The target is a MoaD/ThiS family protein from Pelotomaculum.

Target sequence: MIVLELYPPLEFKNGERKKCLAGRPEGVSAANLLEEVLQEINSSSGLACRPEDMLLVVDGRAAGGDFKVMDGQTVKIMLMAMGG

Starting nanobody (numbered sequentially, with no antibody scheme): QVQLVESGGGLVQAGGSLRLSCTASGYTDNIYLMAWYRQAPGKERELVAAINSGGGIQYADSVKGRFTISRDNTKNTVSLQMDSLKPEDTAVYYCNALKYEDFYSPQYDFWGQGTQVTVSS

Structure prediction before any mutation:
Amino acid sequence: MIVLELYPPLEFKNGERKKCLAGRPEGVSAANLLEEVLQEINSSSGLACRPEDMLLVVDGRAAGGDFKVMDGQTVKIMLMAMGG
Amino acid sequence: QVQLVESGGGLVQAGGSLRLSCTASGYTDNIYLMAWYRQAPGKERELVAAINSGGGIQYADSVKGRFTISRDNTKNTVSLQMDSLKPEDTAVYYCNALKYEDFYSPQYDFWGQGTQVTVSS
Repeated sequence: MIVLELYPPLEFKNGERKKCLAGRPEGVSAANLLEEVLQEINSSSGLACRPEDMLLVVDGRAAGGDFKVMDGQTVKIMLMAMGG
Repeated sequence: QVQLVESGGGLVQAGGSLRLSCTASGYTDNIYLMAWYRQAPGKERELVAAINSGGGIQYADSVKGRFTISRDNTKNTVSLQMDSLKPEDTAVYYCNALKYEDFYSPQYDFWGQGTQVTVSS
């Protein structure tokens, strides 16, 4: 199992912020996970979030799209707030 | 390829402030994200704050409102202003840089050696 966690204001279509996915022996790229998540979020909420707007944290460490997510890992997805 | 040097750690009393700084040198193009992590004795390293090249920022919940991350892209420096320090903030703080040409390209992590922050009661 791979656990996806969205942080506010992000939500899945059903309004929840956690989802479990089947893992793969070779891993799943963070980019593929994020693209699927963004497709669901953008279609259901009317937001236009892009991958570069996001911070992905895999088991406590920031990761880019090339990171391979393995079974048993948790992926936290957060919108990066504008600063300065 | 990229070297990170932290500074600004030390001993401070609870309620006090410290400012950490980290300067990247070497091949510093395409550094997308700069971040601060910390590791207390007996605990895993945790993300404290991150800032991307476009100025987007995120913090750990435990430090929101007390810590401020900033970045100077011309000097390749990231800073962490730490206010209202608590004993539980005691840790080694590490600078991190994430480098890639684009989101789908191979990515490289670089880490500093760490700087000790100790908050006494």

All structures and binding outcomes here are computer predictions, and none has been measured in an experiment.

## Step 1: CDR2 and CDR3

Q: Could you tell me whether I57->T + E101->R + Y104->R is likely to hurt the interaction with the target?

A: No, it is predicted to help. Binder Y104 lay against target A31 and hydrogen-bonded to E35. Arginine keeps the A31 contact, forms a salt bridge with E35 and hydrogen-bonds to target N32, so its positive charge seems to suit this acidic spot. Binder T57 keeps the backbone pairing with target A81 and adds a hydrogen bond that isoleucine's side chain cannot make. Position 101 has no lasting contact before or after. The swaps share the credit, and all carry forward in the best design so far.

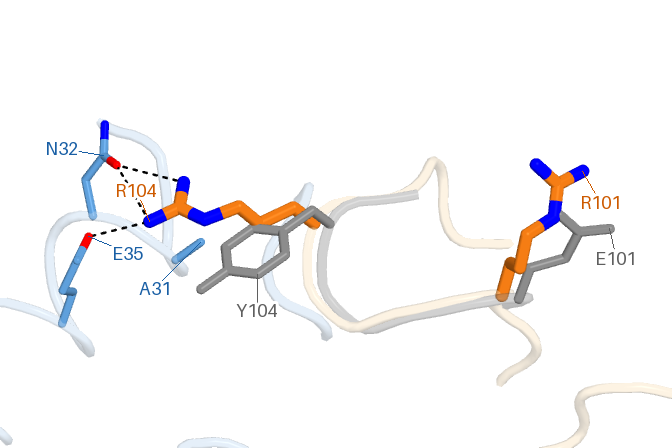
Binder swaps Y104->R and E101->R with target A31, N32 and E35, showing old side chains in gray, new ones in orange and target residues in blue. These views use one predicted model apiece and draw its polar contacts as dashes; the text goes by what most predictions agree on, which may be fewer bonds.

## Step 2: CDR2 and CDR3

Q: Hypothetically, would G55->P + R104->M make this binder worse or better at binding the target?

A: Much worse, by prediction, and the binder can no longer be placed reliably. Methionine cannot reproduce binder R104's salt bridge with target E35. Binder G55 only grazed target A81 and M82, but proline restricts the backbone and may distort CDR2. Either swap could be responsible, and neither is kept.

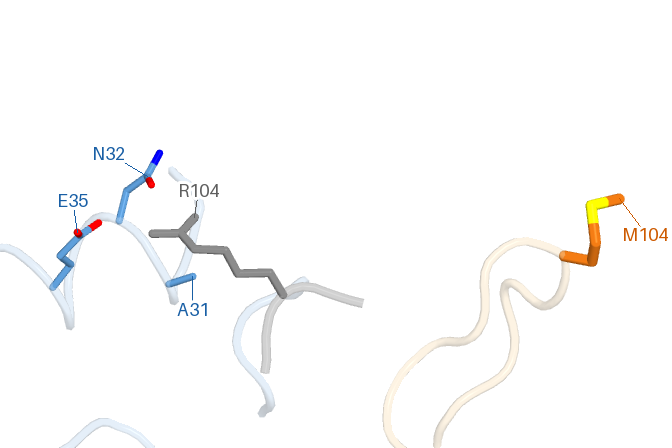
R104->M laid onto the earlier design's pose, with target A31, N32 and E35.

## Step 3: CDR2 and CDR3

Q: Does the binder bind the target better with T57->S + Q107->K?

A: No, predicted binding is worse. Binder S57 retains threonine's hydrogen bonds to target A81. Binder Q107 hydrogen-bonded to the backbone of target G64 and rested against G64 and D66, whereas lysine only rests against G64, forming no salt bridge with the acidic D66. Binder D109 also loses its salt bridge with target R61. The contacts point toward position 107, without isolating it. Both swaps are dropped.

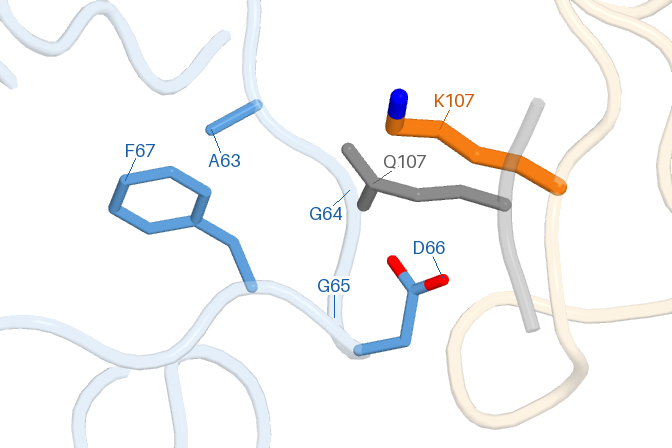
Q107->K beside target A63, G64, G65, D66 and F67.

## Step 4: all three CDRs

Q: If L33->K + G55->Q + L98->A were made, would binding to the target suffer?

A: Yes, it is expected to suffer badly, and no dependable complex emerges. Binder L33 sat against target L55, a greasy neighbour that probably suits a charged lysine poorly. Alanine shortens the side chain with which binder L98 reached target A63, and glutamine replaces the flexible binder G55. None of these swaps is kept.

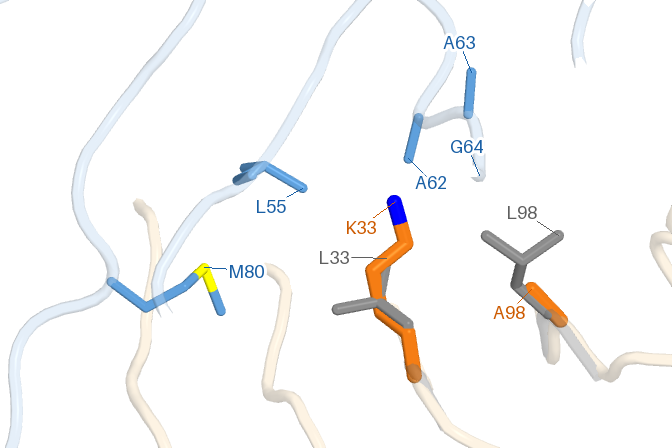
L33->K and L98->A laid onto the earlier design's pose, with target L55, A62, A63, G64 and M80.

## Step 5: CDR1 and CDR2

Q: Does L33->F + G56->F improve recognition of the target?

A: No, predicted recognition worsens sharply. Binder F33 touches target M80 as well as L55, and F56 lies against target A81, G83 and G84, where glycine made only glancing contact. However, binder A50 leaves target L55, and binder N52 and T57 lose hydrogen bonds to the backbones of target E52 and A81, respectively. The rings may be pushing CDR2 out of position. Both are dropped.

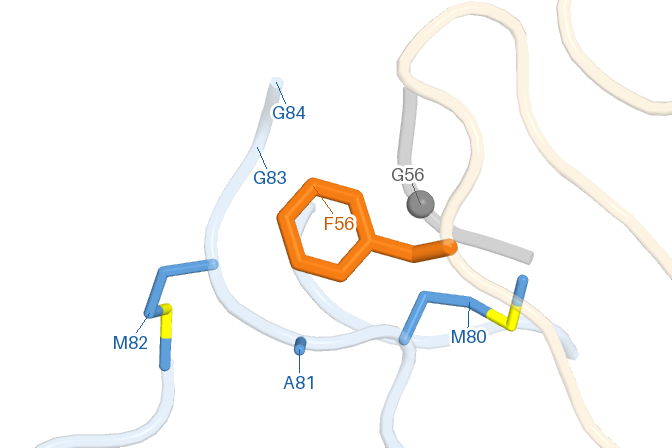
G56->F beside target M80, A81, M82, G83 and G84.

## Step 6: CDR3

Q: How would binding to the target shift if the binder took on F103->L + D109->Y?

A: It is predicted to weaken. Binder F103 nestles among target A31, L34, P51, L56, G64 and G65, and pairs its backbone with G65. Leucine picks up target E35 but loses L56, both glycines and the backbone pairing, suggesting that it fills the pocket less well. At binder position 109, tyrosine trades the salt bridge with target R61 for a hydrogen bond to the backbone of G64. Neither swap is kept.

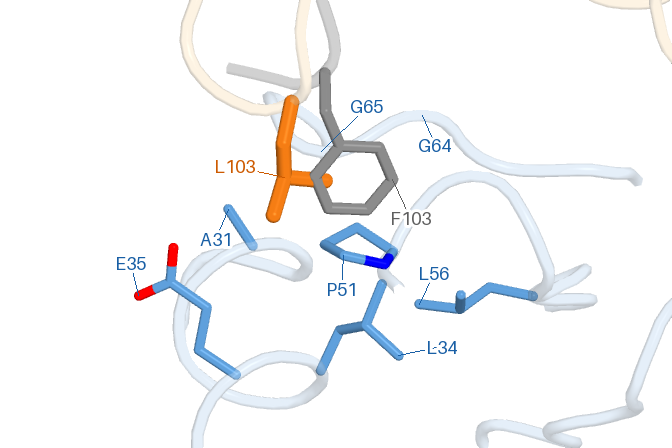
F103->L among target A31, L34, E35, P51, L56, G64 and G65.

## Step 7: CDR1 and CDR2

Q: Could you tell me whether L33->V + G56->K is likely to hurt the interaction?

A: Yes, the prediction is far worse and gives no trustworthy placement. Valine may be too short to reach target L55 as binder L33 did. Lysine adds bulk and charge where binder G56 just brushed target M80, A81 and M82. As in step 5, these positions change together, so their effects cannot be separated. Both swaps are discarded.

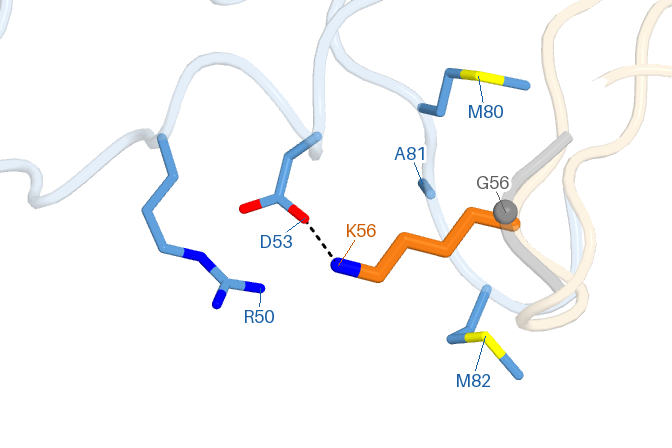
G56->K with target R50, D53, M80, A81 and M82.

## Step 8: CDR2 and CDR3

Q: Hypothetically, would N52->K + R104->Y make binding worse or better?

A: Worse, in the prediction. Binder K52 does what asparagine did, hydrogen-bonding to the backbone of target E52 and touching M80. Binder Y104 still meets target A31 and hydrogen-bonds to E35, but gives up the salt bridge and the bond to target N32. That is the likelier cause, though lysine may have its own cost. Neither swap stays.

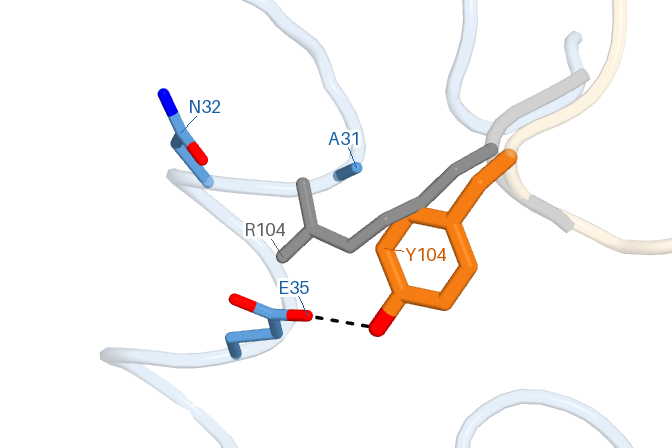
R104->Y beside target A31, N32 and E35.

## Step 9: CDR2 and CDR3

Q: Does the binder bind better with I51->V + G55->W + F103->W?

A: No, modelled binding is worse. Binder position 51 still only skims target M80, and position 55 only skims A81 and M82. Binder W103 touches the same pocket residues as phenylalanine but loses the backbone pairing with target G65, perhaps because the larger ring displaces the loop. All three swaps are dropped.

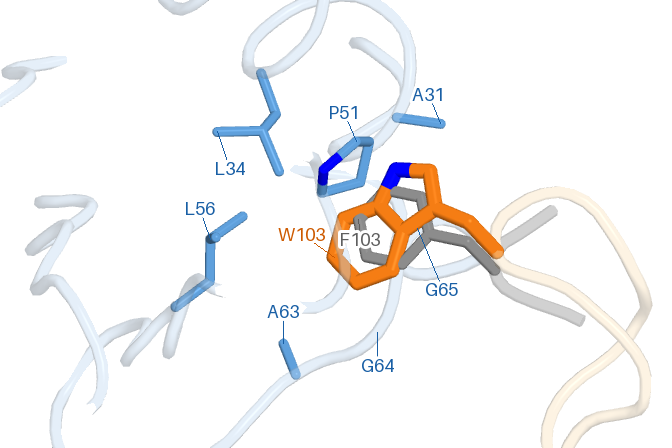
F103->W among target A31, L34, P51, L56, A63, G64 and G65.

## Step 10: all three CDRs

Q: If Y32->H + T57->G + P106->R were made, would binding suffer?

A: No, it is predicted to hold roughly steady. Binder H32 gives up tyrosine's packing and hydrogen bond with target E52. Binder G57 loses threonine's extra bond to target A81 but keeps the backbone pairing, and position 106 stays at the fringe of target D66. The lost contacts may be dispensable, or offset by binder L33 now touching target M80. The best design so far is unchanged.

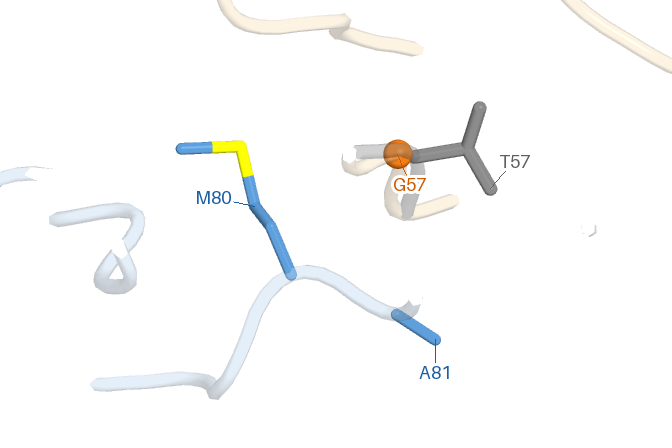
T57->G beside target M80 and A81.

## Step 11: CDR2 and CDR3

Q: Does Q58->M + R104->Y improve recognition of the target?

A: No, predicted recognition worsens. Binder Q58 lies across target L55, M78 and M80 while hydrogen-bonding to the backbone of L79. Methionine keeps L55 and M78 but loses M80 and, lacking the amide, the hydrogen bond. Binder Y104 again forfeits the salt bridge with target E35 and the bond to N32. Both losses plausibly matter, and neither swap is kept.

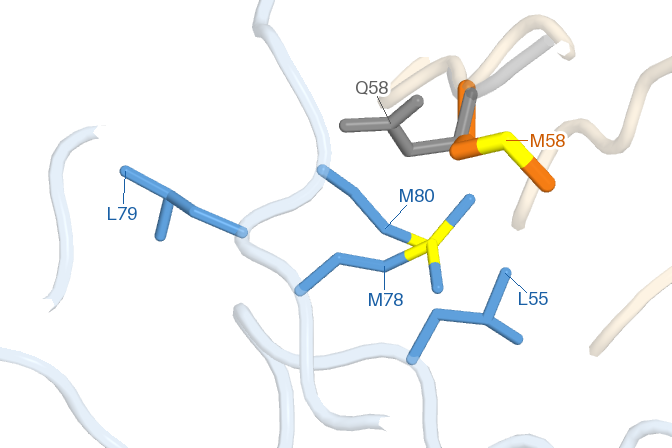
Q58->M beside target L55, M78, L79 and M80.

## Step 12: CDR3

Q: How would binding shift if the binder took on Y100->R + D102->N?

A: It is predicted to strengthen. Binder Y100 grazed target G64, and arginine merely grazes E52, G64 and G65. Binder position 102 has no stable contact as either residue. Meanwhile binder Y32 loses its bond to target E52, and binder L33 and A50 leave target L55. The contacts do not explain the gain, although a more positive loop might suit the acidic target residues nearby. This becomes the best design so far.

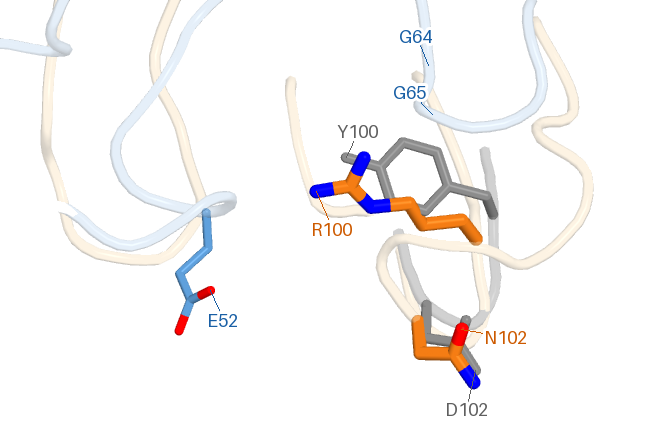
Y100->R and D102->N with target E52, G64 and G65.

## Step 13: CDR1 and CDR3

Q: Could you tell me whether Y32->N + L98->R + R100->Y is likely to hurt the interaction?

A: No, it is predicted to help. Binder L98 by now only brushes target A62, whereas arginine hydrogen-bonds to that residue's backbone. Binder positions 32 and 100 go from faint contact to nothing lasting, so R100 is evidently not essential in this setting. Elsewhere, binder E44 gains a salt bridge with target R61, and binder Q107 exchanges its bond to G64 for packing against D66. R98 is a plausible contributor, but is not tested alone. All three swaps enter the best design so far.

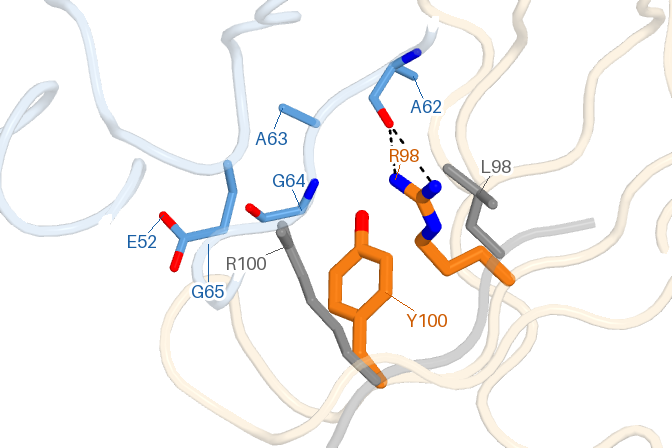
L98->R and R100->Y with target E52, A62, A63, G64 and G65.

## Step 14: CDR2 and CDR3

Q: Hypothetically, would Y59->Q + F103->S make binding worse or better?

A: Far worse, by prediction, with no convincing arrangement of the two proteins. Binder Y59 had no lasting target contact, so suspicion falls mainly on binder F103. A small, polar serine would leave the pocket around target A31, L34, P51 and L56 largely empty. Both swaps are discarded.

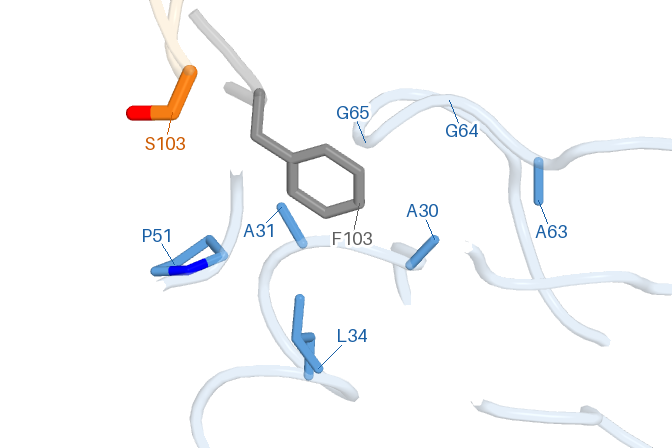
F103->S laid onto the earlier design's pose, with target A30, A31, L34, P51, A63, G64 and G65.

## Step 15: CDR2 and CDR3

Q: Does the binder bind better with Q58->M + R98->L + R104->Y?

A: No, predicted binding is much worse. Binder M58 again loses target L79 and M80. Binder L98 touches target A63 instead of bonding to A62. Binder R104, which at this stage lacks the E35 salt bridge, still bonds to target N32, and tyrosine does not. The binder's framework also loses E44's salt bridge with target R61 and L47's backbone pairing with target G60. New packing by binder L33 apparently cannot compensate, and the swaps are dropped.

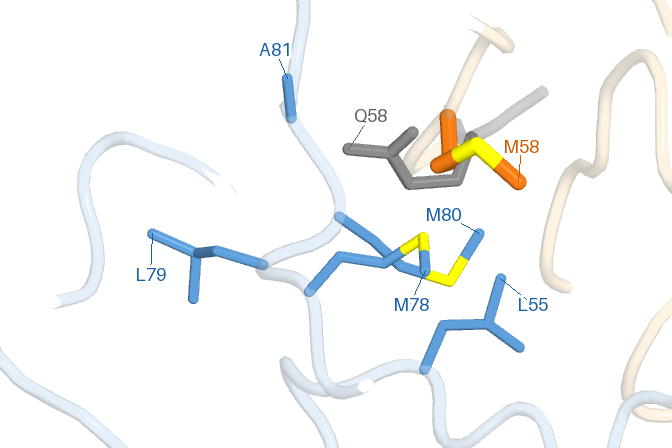
Q58->M with target L55, M78, L79, M80 and A81.

## Step 16: CDR1 and CDR2

Q: If L33->V + A50->S + N52->R were made, would binding suffer?

A: Yes, it is expected to suffer greatly, and the binder's position becomes uncertain. Binder A50 rested on target L55, binder N52 on target M80, and binder L33 lightly touched A62 and M80. A polar serine and a long, charged arginine may fit this greasy patch poorly, while valine shortens the reach of position 33. None is kept.

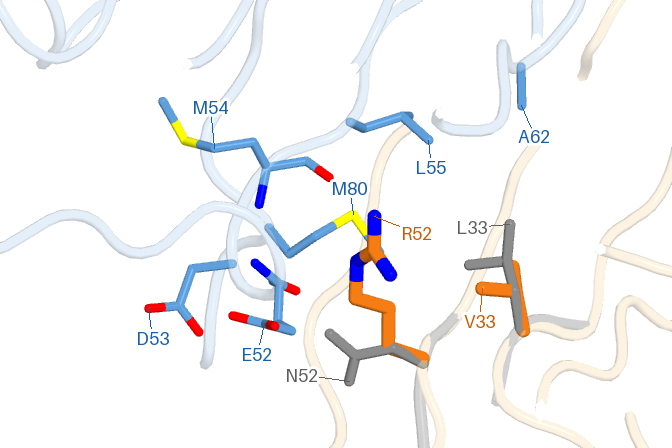
N52->R and L33->V laid onto the earlier design's pose, with target E52, D53, M54, L55, A62 and M80.

## What the target wants

The best design overall comes from step 13 and carries Y32->N + I57->T + L98->R + E101->R + D102->N + Y104->R. It is predicted to bind far better than the starting nanobody, with a confidently modelled interface.

Final sequence: QVQLVESGGGLVQAGGSLRLSCTASGYTDNINLMAWYRQAPGKERELVAAINSGGGTQYADSVKGRFTISRDNTKNTVSLQMDSLKPEDTAVYYCNARKYRNFRSPQYDFWGQGTQVTVSS

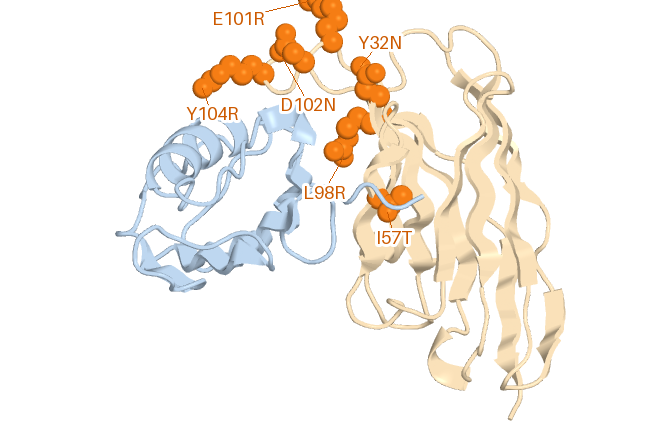
The whole final complex, with the target in pale blue, the binder in pale orange and side chains that differ from the start as orange spheres.

Every step combines swaps, so preferences at single positions are inferences. The predictions favor phenylalanine at binder 103, filling the pocket of target A31, L34, P51 and L56 and pairing its backbone with G65. Beside it they favor arginine at 104, facing target N32 and E35.

They also favor polar side chains that reach the target's backbone: binder Q58 to L79, R98 to A62 and T57 to A81, although a design with glycine at 57 fares about as well. Binder Q107 lies along target G64 and D66, while compact A50 and N52 cover target L55 and M80. The framework contributes too, with binder Y37 and E44 engaging target R61, L47 pairing with target G60, and D61 bonding to target Y7.

The predictions argue against smaller or larger residues at binder 103, uncharged replacements for R104, methionine at 58 and lysine at 107. They also discourage replacing binder L33, crowding position 52, or giving up the glycines at 55 and 56, even where a bulkier side chain adds contacts.